The target is a HIT domain-containing protein from unclassified Cenarchaeum.

Target sequence: MSCIFCRIVSGEVPSKKISENDNALAFMDAFPLTRGHLIIIPKKHRKRLQDMVTAEVSDVFELAAKLISRTDALSGSTLLAIHNGPYAGQEIPHVHVHLVPRYGNDGAGPIHGMFKKTTSSEKDTARIFERLRD

Starting binder sequence: SRKAEAVALFDRLLADPDPSSQDVYSMLWIFFQYPDGIKNLAEVAEKFRRHKEAHPDAPLLQHMFDAFFEKVNQ

Structure prediction before any mutation:
């Protein structure tokens, strides 16, 4: 059990615990991006969101919805983000939901300001649609 | 105590000559909870410097190391 988040769940690594339910734990990020930055994780070691079972997804997002009311009360707005996989910036291979309180003067932008504009052909878009649809 | 257990884990991880990034994340997390419980910061800083240089494409780890070096250098 070498994952830092598993060590936090077991209590081997200390954390400032905020809230907990059957399958999920919320604690303060030790390296916060903004004041009040929280992390919510499944208690079981799940590498990516799609590896979680329904009860874990439910419990994680139940805590997220509850705690977003508190971070919104702190800052006015909250960025909820998951880095799912290494190209999305995941460096700890244990699912973690960021709740980042957003302040009017924090200098950060929305998701639409994070990327260079991409272009794709009509044909490529149609191909991708067929791969992603039910 | 919770602090004593965390410091003991830190020392055990520090003894590994080639710690994994997960072990380094754990050490950094413990340090920021209990910085005055961690001895021999010169040895720690040298090990973290080597790990930082070996993982240039890990933005979170780089951010955590930057915070560590800022703190130990005042």

Every structure and binding outcome here comes from computation, and nothing has been measured.

## Candidate 1

Does A58L+M64Q give the target a stronger partner than the starting binder?

Prediction: Yes, a stronger one, which becomes the incumbent. Binder loop residue A58 only grazes target E91, while the longer leucine packs against it. In helix 4, Q64 rests on target F31 as methionine did. The added packing may explain the gain, though neither swap is tested alone.

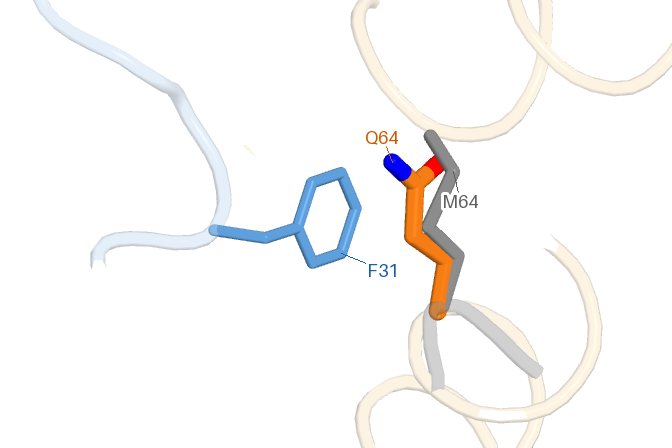
M64Q beside target F31, with the old side chain in gray, the new one in orange and target residues in blue. Here and below, any dashes link polar atoms that lie close in one sampled model; the description keeps to bonds found in a majority of the models.

## Candidate 2

What happens to binding with L28Q+A67E?

Prediction: It likely goes down. Position 28, in binder helix 2, brushes target F31 with either side chain. In helix 4, A67 packs on that ring, but glutamate hardly reaches it. Polar groups here probably make poor neighbors for an exposed aromatic ring.

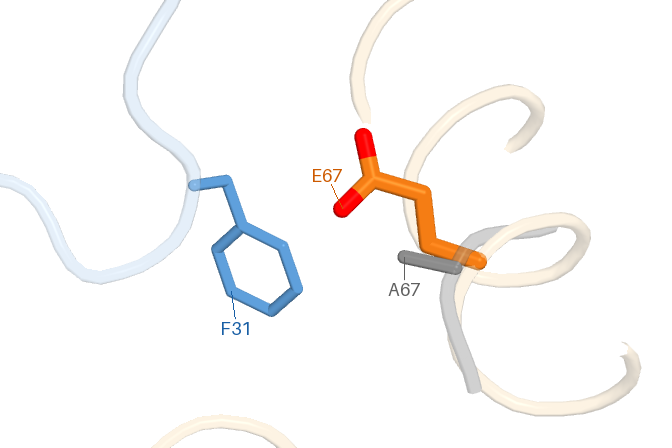
A67E beside target F31.

## Candidate 3

Is L9R+W29R likely to strengthen binding?

Prediction: No, it probably weakens it greatly. Position 9, in binder helix 1, stays against target E12. W29, in helix 2, lies among target I4, I8, V13, F27, D29 and A30. Arginine keeps much of that contact and hydrogen-bonds to the backbone of target P14 and M28, but placing a charge in this largely nonpolar site is probably costly.

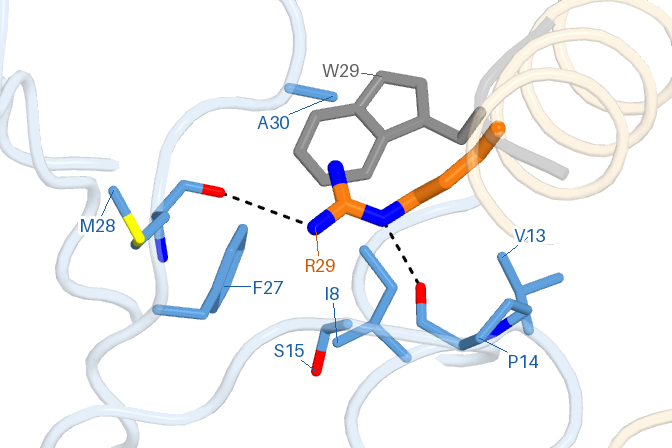
W29R among target I8, V13, P14, S15, F27, M28 and A30.

## Candidate 4

True or false: D23I+Q64W would boost the binder's affinity.

Prediction: False; affinity goes down. Isoleucine cannot keep the salt bridge from D23, in binder helix 2, to target R7. Binder S26 also loses its hydrogen bond to R7, and binder Q22 lets go of target C3 and I4. W64 still packs on target F31, so the lost polar network is the likelier cause.

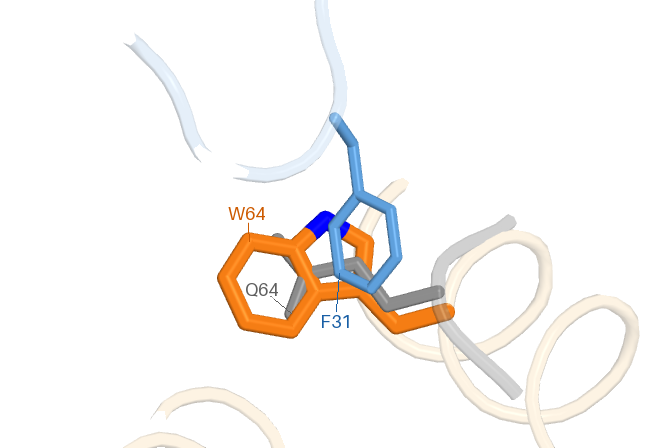
Q64W beside target F31.

## Candidate 5

Where does R2Q+D23Y+Y25W+L60R stand relative to the incumbent?

Prediction: Behind it. Binder Q2 settles on target P14, and binder R60 forms a salt bridge with target D29. At position 25, in helix 2, tryptophan reaches target F31 but gives up tyrosine's hydrogen bond to target E91. Binder positions 23 and 26 again lose their bonds to target R7, which may outweigh the additions.

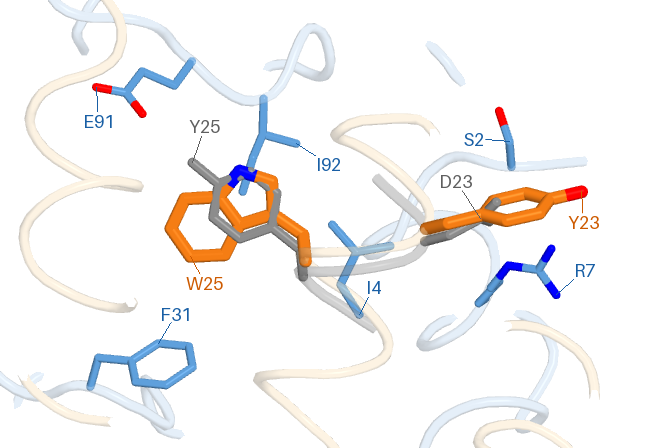
Y25W and D23Y near target S2, I4, R7, F31, E91 and I92.

## Candidate 6

Does R12M+L28W+I30F+A67L make a stronger partner than the incumbent?

Prediction: No, a much weaker one. Binder position 12 loses its faint touch on target E12. W28 packs on target A30 and F31, L67 stays on F31, and position 30 shifts from target V13 to P14. Binder A6 and Q64 lose their packing, suggesting that the added bulk unseats the helices.

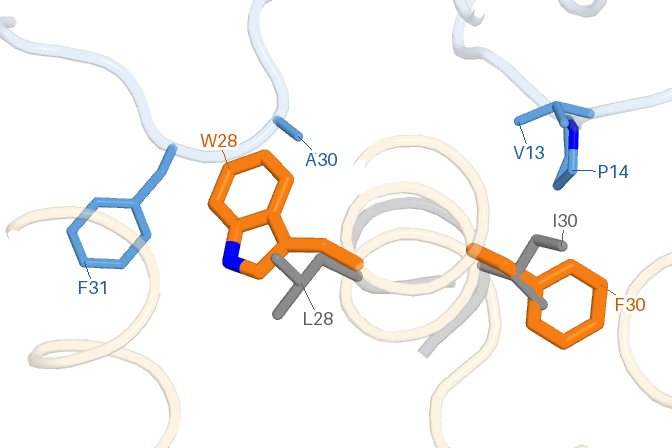
I30F and L28W near target V13, P14, A30 and F31.

## Candidate 7

How does binding respond to D23R+Y25N?

Prediction: It likely drops sharply. Binder R23 puts a positive charge beside target R7, replacing a salt bridge with probable repulsion, and binder S26 loses its bond there. The small N25 keeps target I4 but gives up tyrosine's contacts with E91 and I92. Both swaps plausibly hurt.

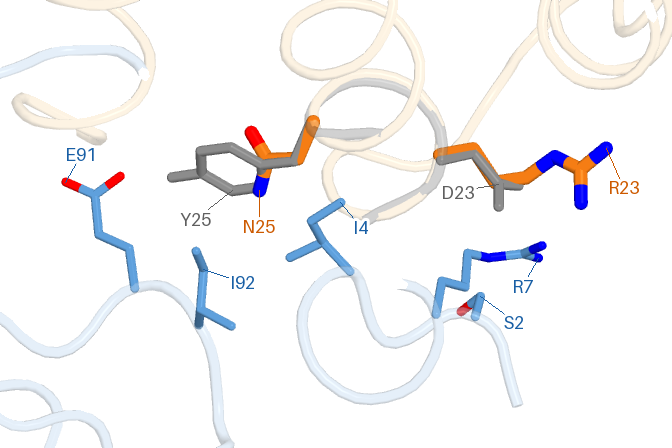
Y25N and D23R near target S2, I4, R7, E91 and I92.

## Candidate 8

Is L28W+F32S likely to strengthen binding?

Prediction: No, it probably weakens it. Binder W28 makes fuller contact with target F31 than leucine does. One helical turn along, however, F32 packs on that ring, whereas serine merely grazes target A30. The tryptophan apparently cannot replace that nonpolar cover and may carry its own cost.

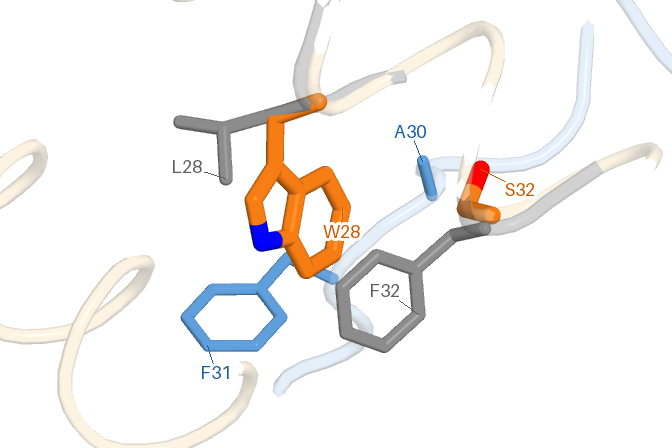
L28W and F32S beside target A30 and F31.

## Candidate 9

True or false: D23R+Y25R+Y34L+Q64R would raise affinity.

Prediction: False; affinity falls steeply. The swaps alter the binder's salt bridge to target R7, its ring on target I4 and I92, its loop contact with target P14 and a contact with target F31. The resulting complex is too uncertain to read new contacts from, though so much added positive charge is a plausible culprit.

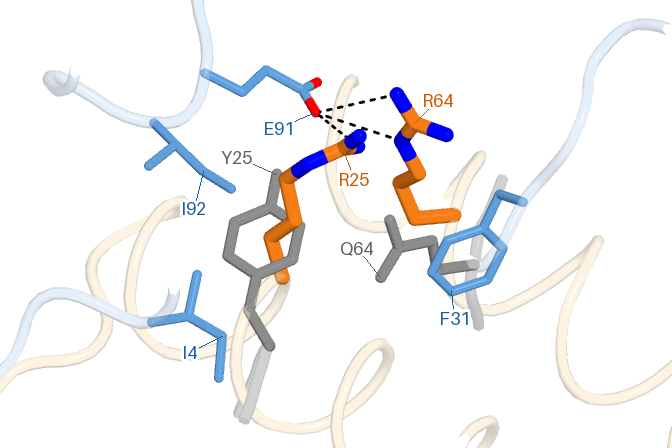
Y25R and Q64R with target I4, F31, E91 and I92.

## Candidate 10

Where does L58E+Q64M stand against the incumbent?

Prediction: Behind it. Binder M64 packs on target F31, as glutamine does. Glutamate at 58 gives up leucine's packing on target E91, and binder L61 loses its backbone hydrogen bond to that residue. An acid may be unwelcome at this spot beside another acid.

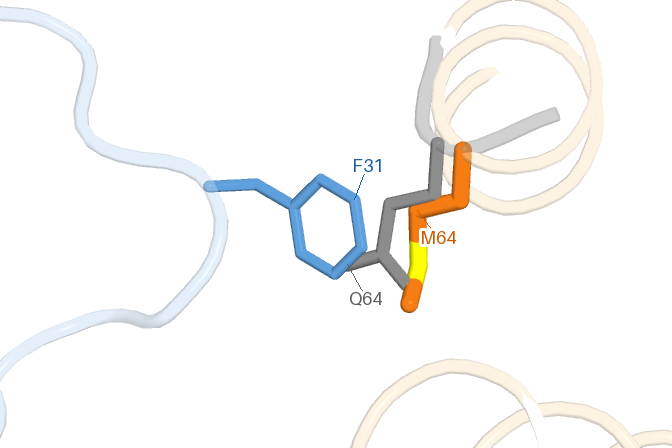
Q64M beside target F31.

## Candidate 11

Does L60E+H63R give the target a stronger partner?

Prediction: Yes, and it becomes the incumbent. In binder helix 4, H63 has no stable target contact, while arginine packs on target F31 and hydrogen-bonds to its backbone. E60 keeps the backbone bond to target E91 but loses leucine's packing and sits near the like-charged target D29. Arginine's reach therefore seems the likelier source of the gain.

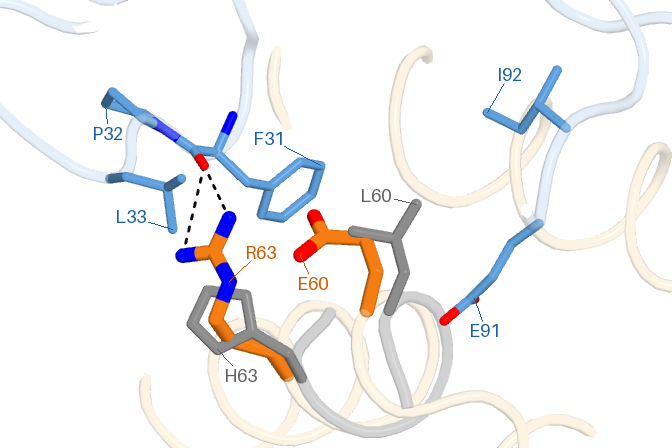
L60E and H63R near target F31, P32, L33, E91 and I92.

## Candidate 12

What happens to binding with R63I+Q64R?

Prediction: It likely goes far down. Binder I63 loses the hydrogen bond to target F31 and scarcely touches it. R64 stays on F31 and adds a salt bridge to target D29, evidently without compensating. Arginine's value seems to depend on its exact position.

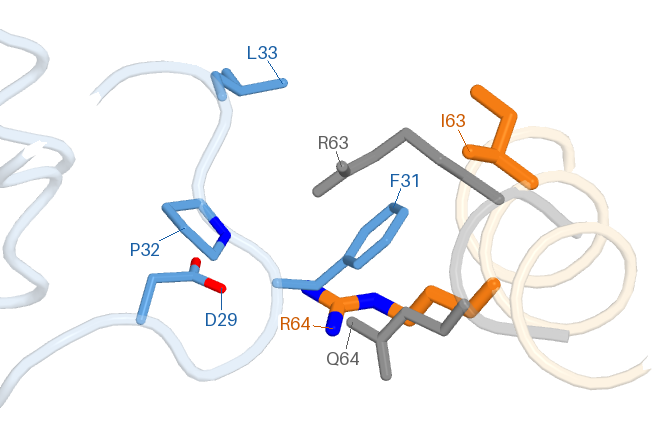
R63I and Q64R near target D29, F31, P32 and L33.

## Candidate 13

Is E5R+Y25F likely to strengthen binding?

Prediction: No, it is probably neutral, and the incumbent stays. In binder helix 1, R5 reaches target E12, where glutamate had no lasting contact. F25 loses the hydroxyl's bond to target E91 but packs on I4, E91 and I92, suggesting that the ring does the work.

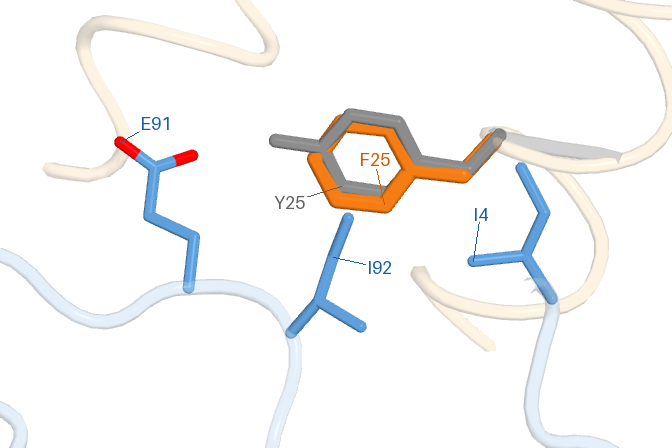
Y25F beside target I4, E91 and I92.

## Candidate 14

True or false: Y25F+A42D would boost affinity.

Prediction: False; affinity stays about level, and neither swap is kept. Position 42, in binder helix 3, makes no steady target contact either way. F25 again packs on target I4, E91 and I92, which is cleaner evidence that the hydroxyl is dispensable.

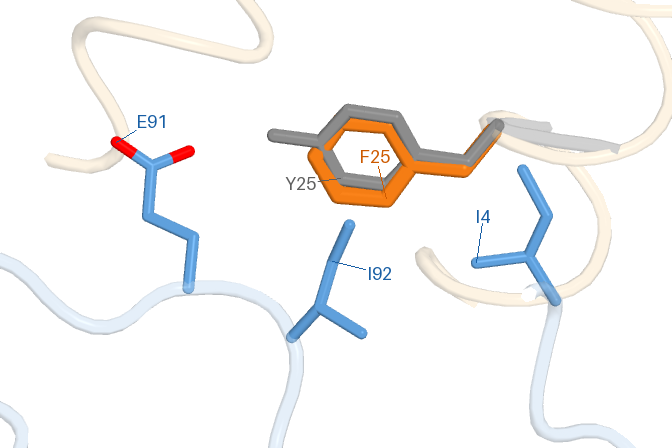
Y25F against target I4, E91 and I92.

## Candidate 15

Where does W29E+Q33L stand relative to the incumbent?

Prediction: Behind it. Binder W29 spans target I4, I8, F27, D29, A30 and F31, whereas glutamate packs only on V13. Position 33, later in helix 2, stays on target P14. Losing the broad tryptophan surface is the probable cause.

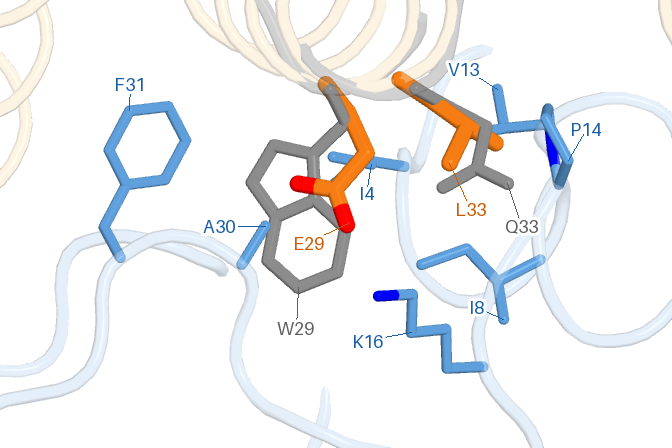
W29E and Q33L near target I4, I8, V13, P14, A30 and F31.

## Candidate 16

Does Q22E+I30M+E60Y+R63I make a stronger partner?

Prediction: No, a far weaker one. Binder position 22 moves from target C3 and I92 to S2 and P93. M30 stays on target V13, and Y60 adds packing on target E91. Binder I63 and A67 both lose hold of target F31, again pointing to R63, although the other swaps may share the blame.

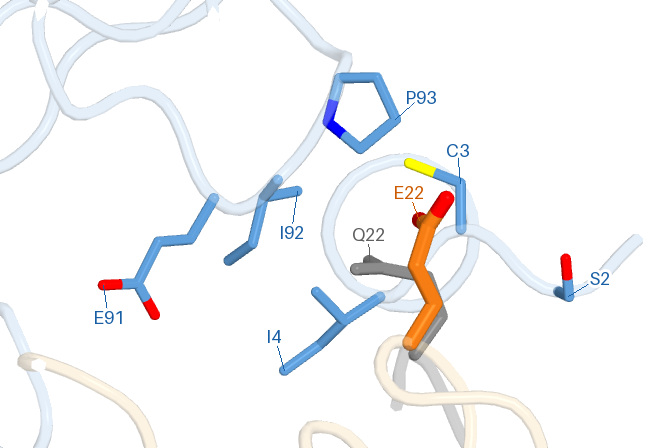
Q22E near target S2, C3, I4, E91, I92 and P93.

## Candidate 17

How does binding respond to L9E+Q22R+S26A+R63A?

Prediction: It likely plunges. The alanines remove the binder groups that hydrogen-bond to target R7 and F31. E9 puts an acid where leucine met target E12, and R22 replaces the glutamine on target C3 and I92. No reliable binding geometry emerges, so these remain only possible causes.

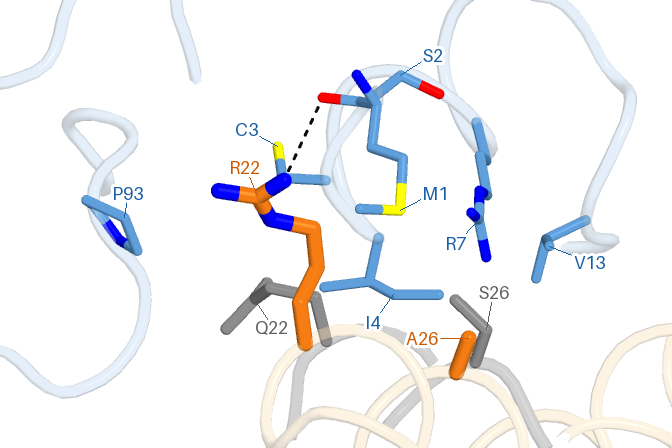
Q22R and S26A with target S2, C3, I4, R7, V13 and P93.

## Candidate 18

Is Y25F+F32M+Q33A+A67V likely to strengthen binding?

Prediction: Yes, likely, and all these swaps enter the incumbent. Binder F25 packs on target I4, E91 and I92, and A33 keeps target P14. M32 and V67 remain on target F31, while binder R63 gains target L33. Since Y25F looked neutral earlier, the other swaps may refine the fit, but the contacts change too little to say which matters.

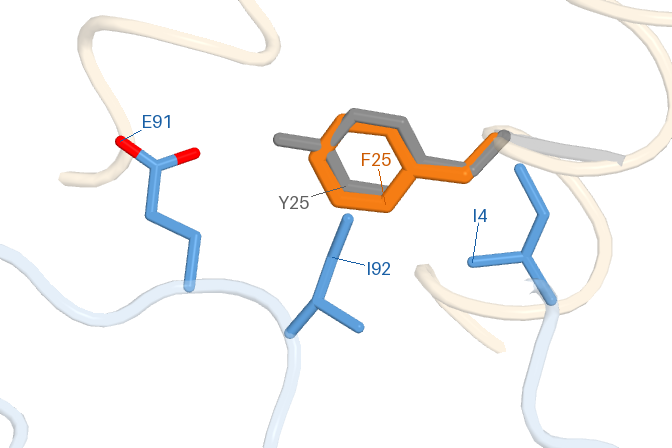
Y25F next to target I4, E91 and I92.

## Candidate 19

True or false: L9D+F25L would boost affinity.

Prediction: False; affinity drops a long way. Binder D9 leaves target E12 for M1 and a salt bridge with R7. L25 keeps target E91 and I92 but loses I4, and binder Q22 loses C3, E91 and I92. The binder appears to shift, perhaps pulled by the new charge or loosened by the missing ring.

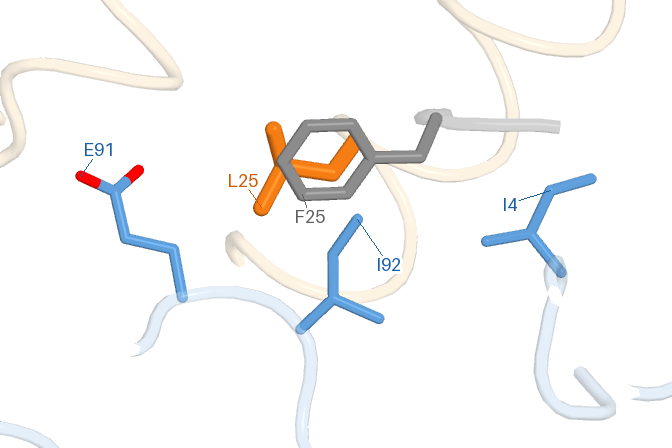
F25L beside target I4, E91 and I92.

## What this target wants

The best design is candidate 18, which carries Y25F+F32M+Q33A+A58L+L60E+H63R+M64Q+A67V. It is predicted to bind much better than the starting binder, with a confidently modelled interface.

Final binder sequence: SRKAEAVALFDRLLADPDPSSQDVFSMLWIFMAYPDGIKNLAEVAEKFRRHKEAHPDLPELQRQFDVFFEKVNQ

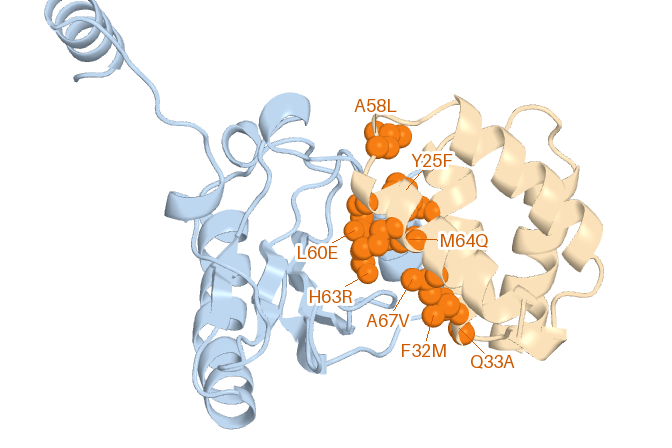
The final complex, with the target in pale blue, the binder in pale orange and the side chains that differ from the start as orange spheres.

The predictions favor a binder anchored by aromatic residues in helix 2: W29 in the site lined by target I4, I8, F27 and A30, and phenylalanine or tyrosine at 25 across target I4, E91 and I92. Beside them, binder D23 and S26 supply an acid and a hydroxyl for target R7, while binder Q22 rests on target C3 and I92.

Around target F31, they favor moderately sized nonpolar side chains at binder 28, 32 and 67, together with Q64 and an arginine at 63 that reaches the target backbone. Target E91 is held by binder L58 and the backbone of binder 60 and 61. Binder L9, I30, A33 and Y34 cover the target loop from E12 to P14.

The predictions argue against charge at binder 9 or 29, loss of the acid at 23, the ring at 25 or the arginine at 63, and polar replacements at 28, 32, 58 or 67. Extra bulk or a new salt bridge does not appear to make up for a disturbed anchor. Because every swap is tested in combination, these preferences for individual positions remain inferences.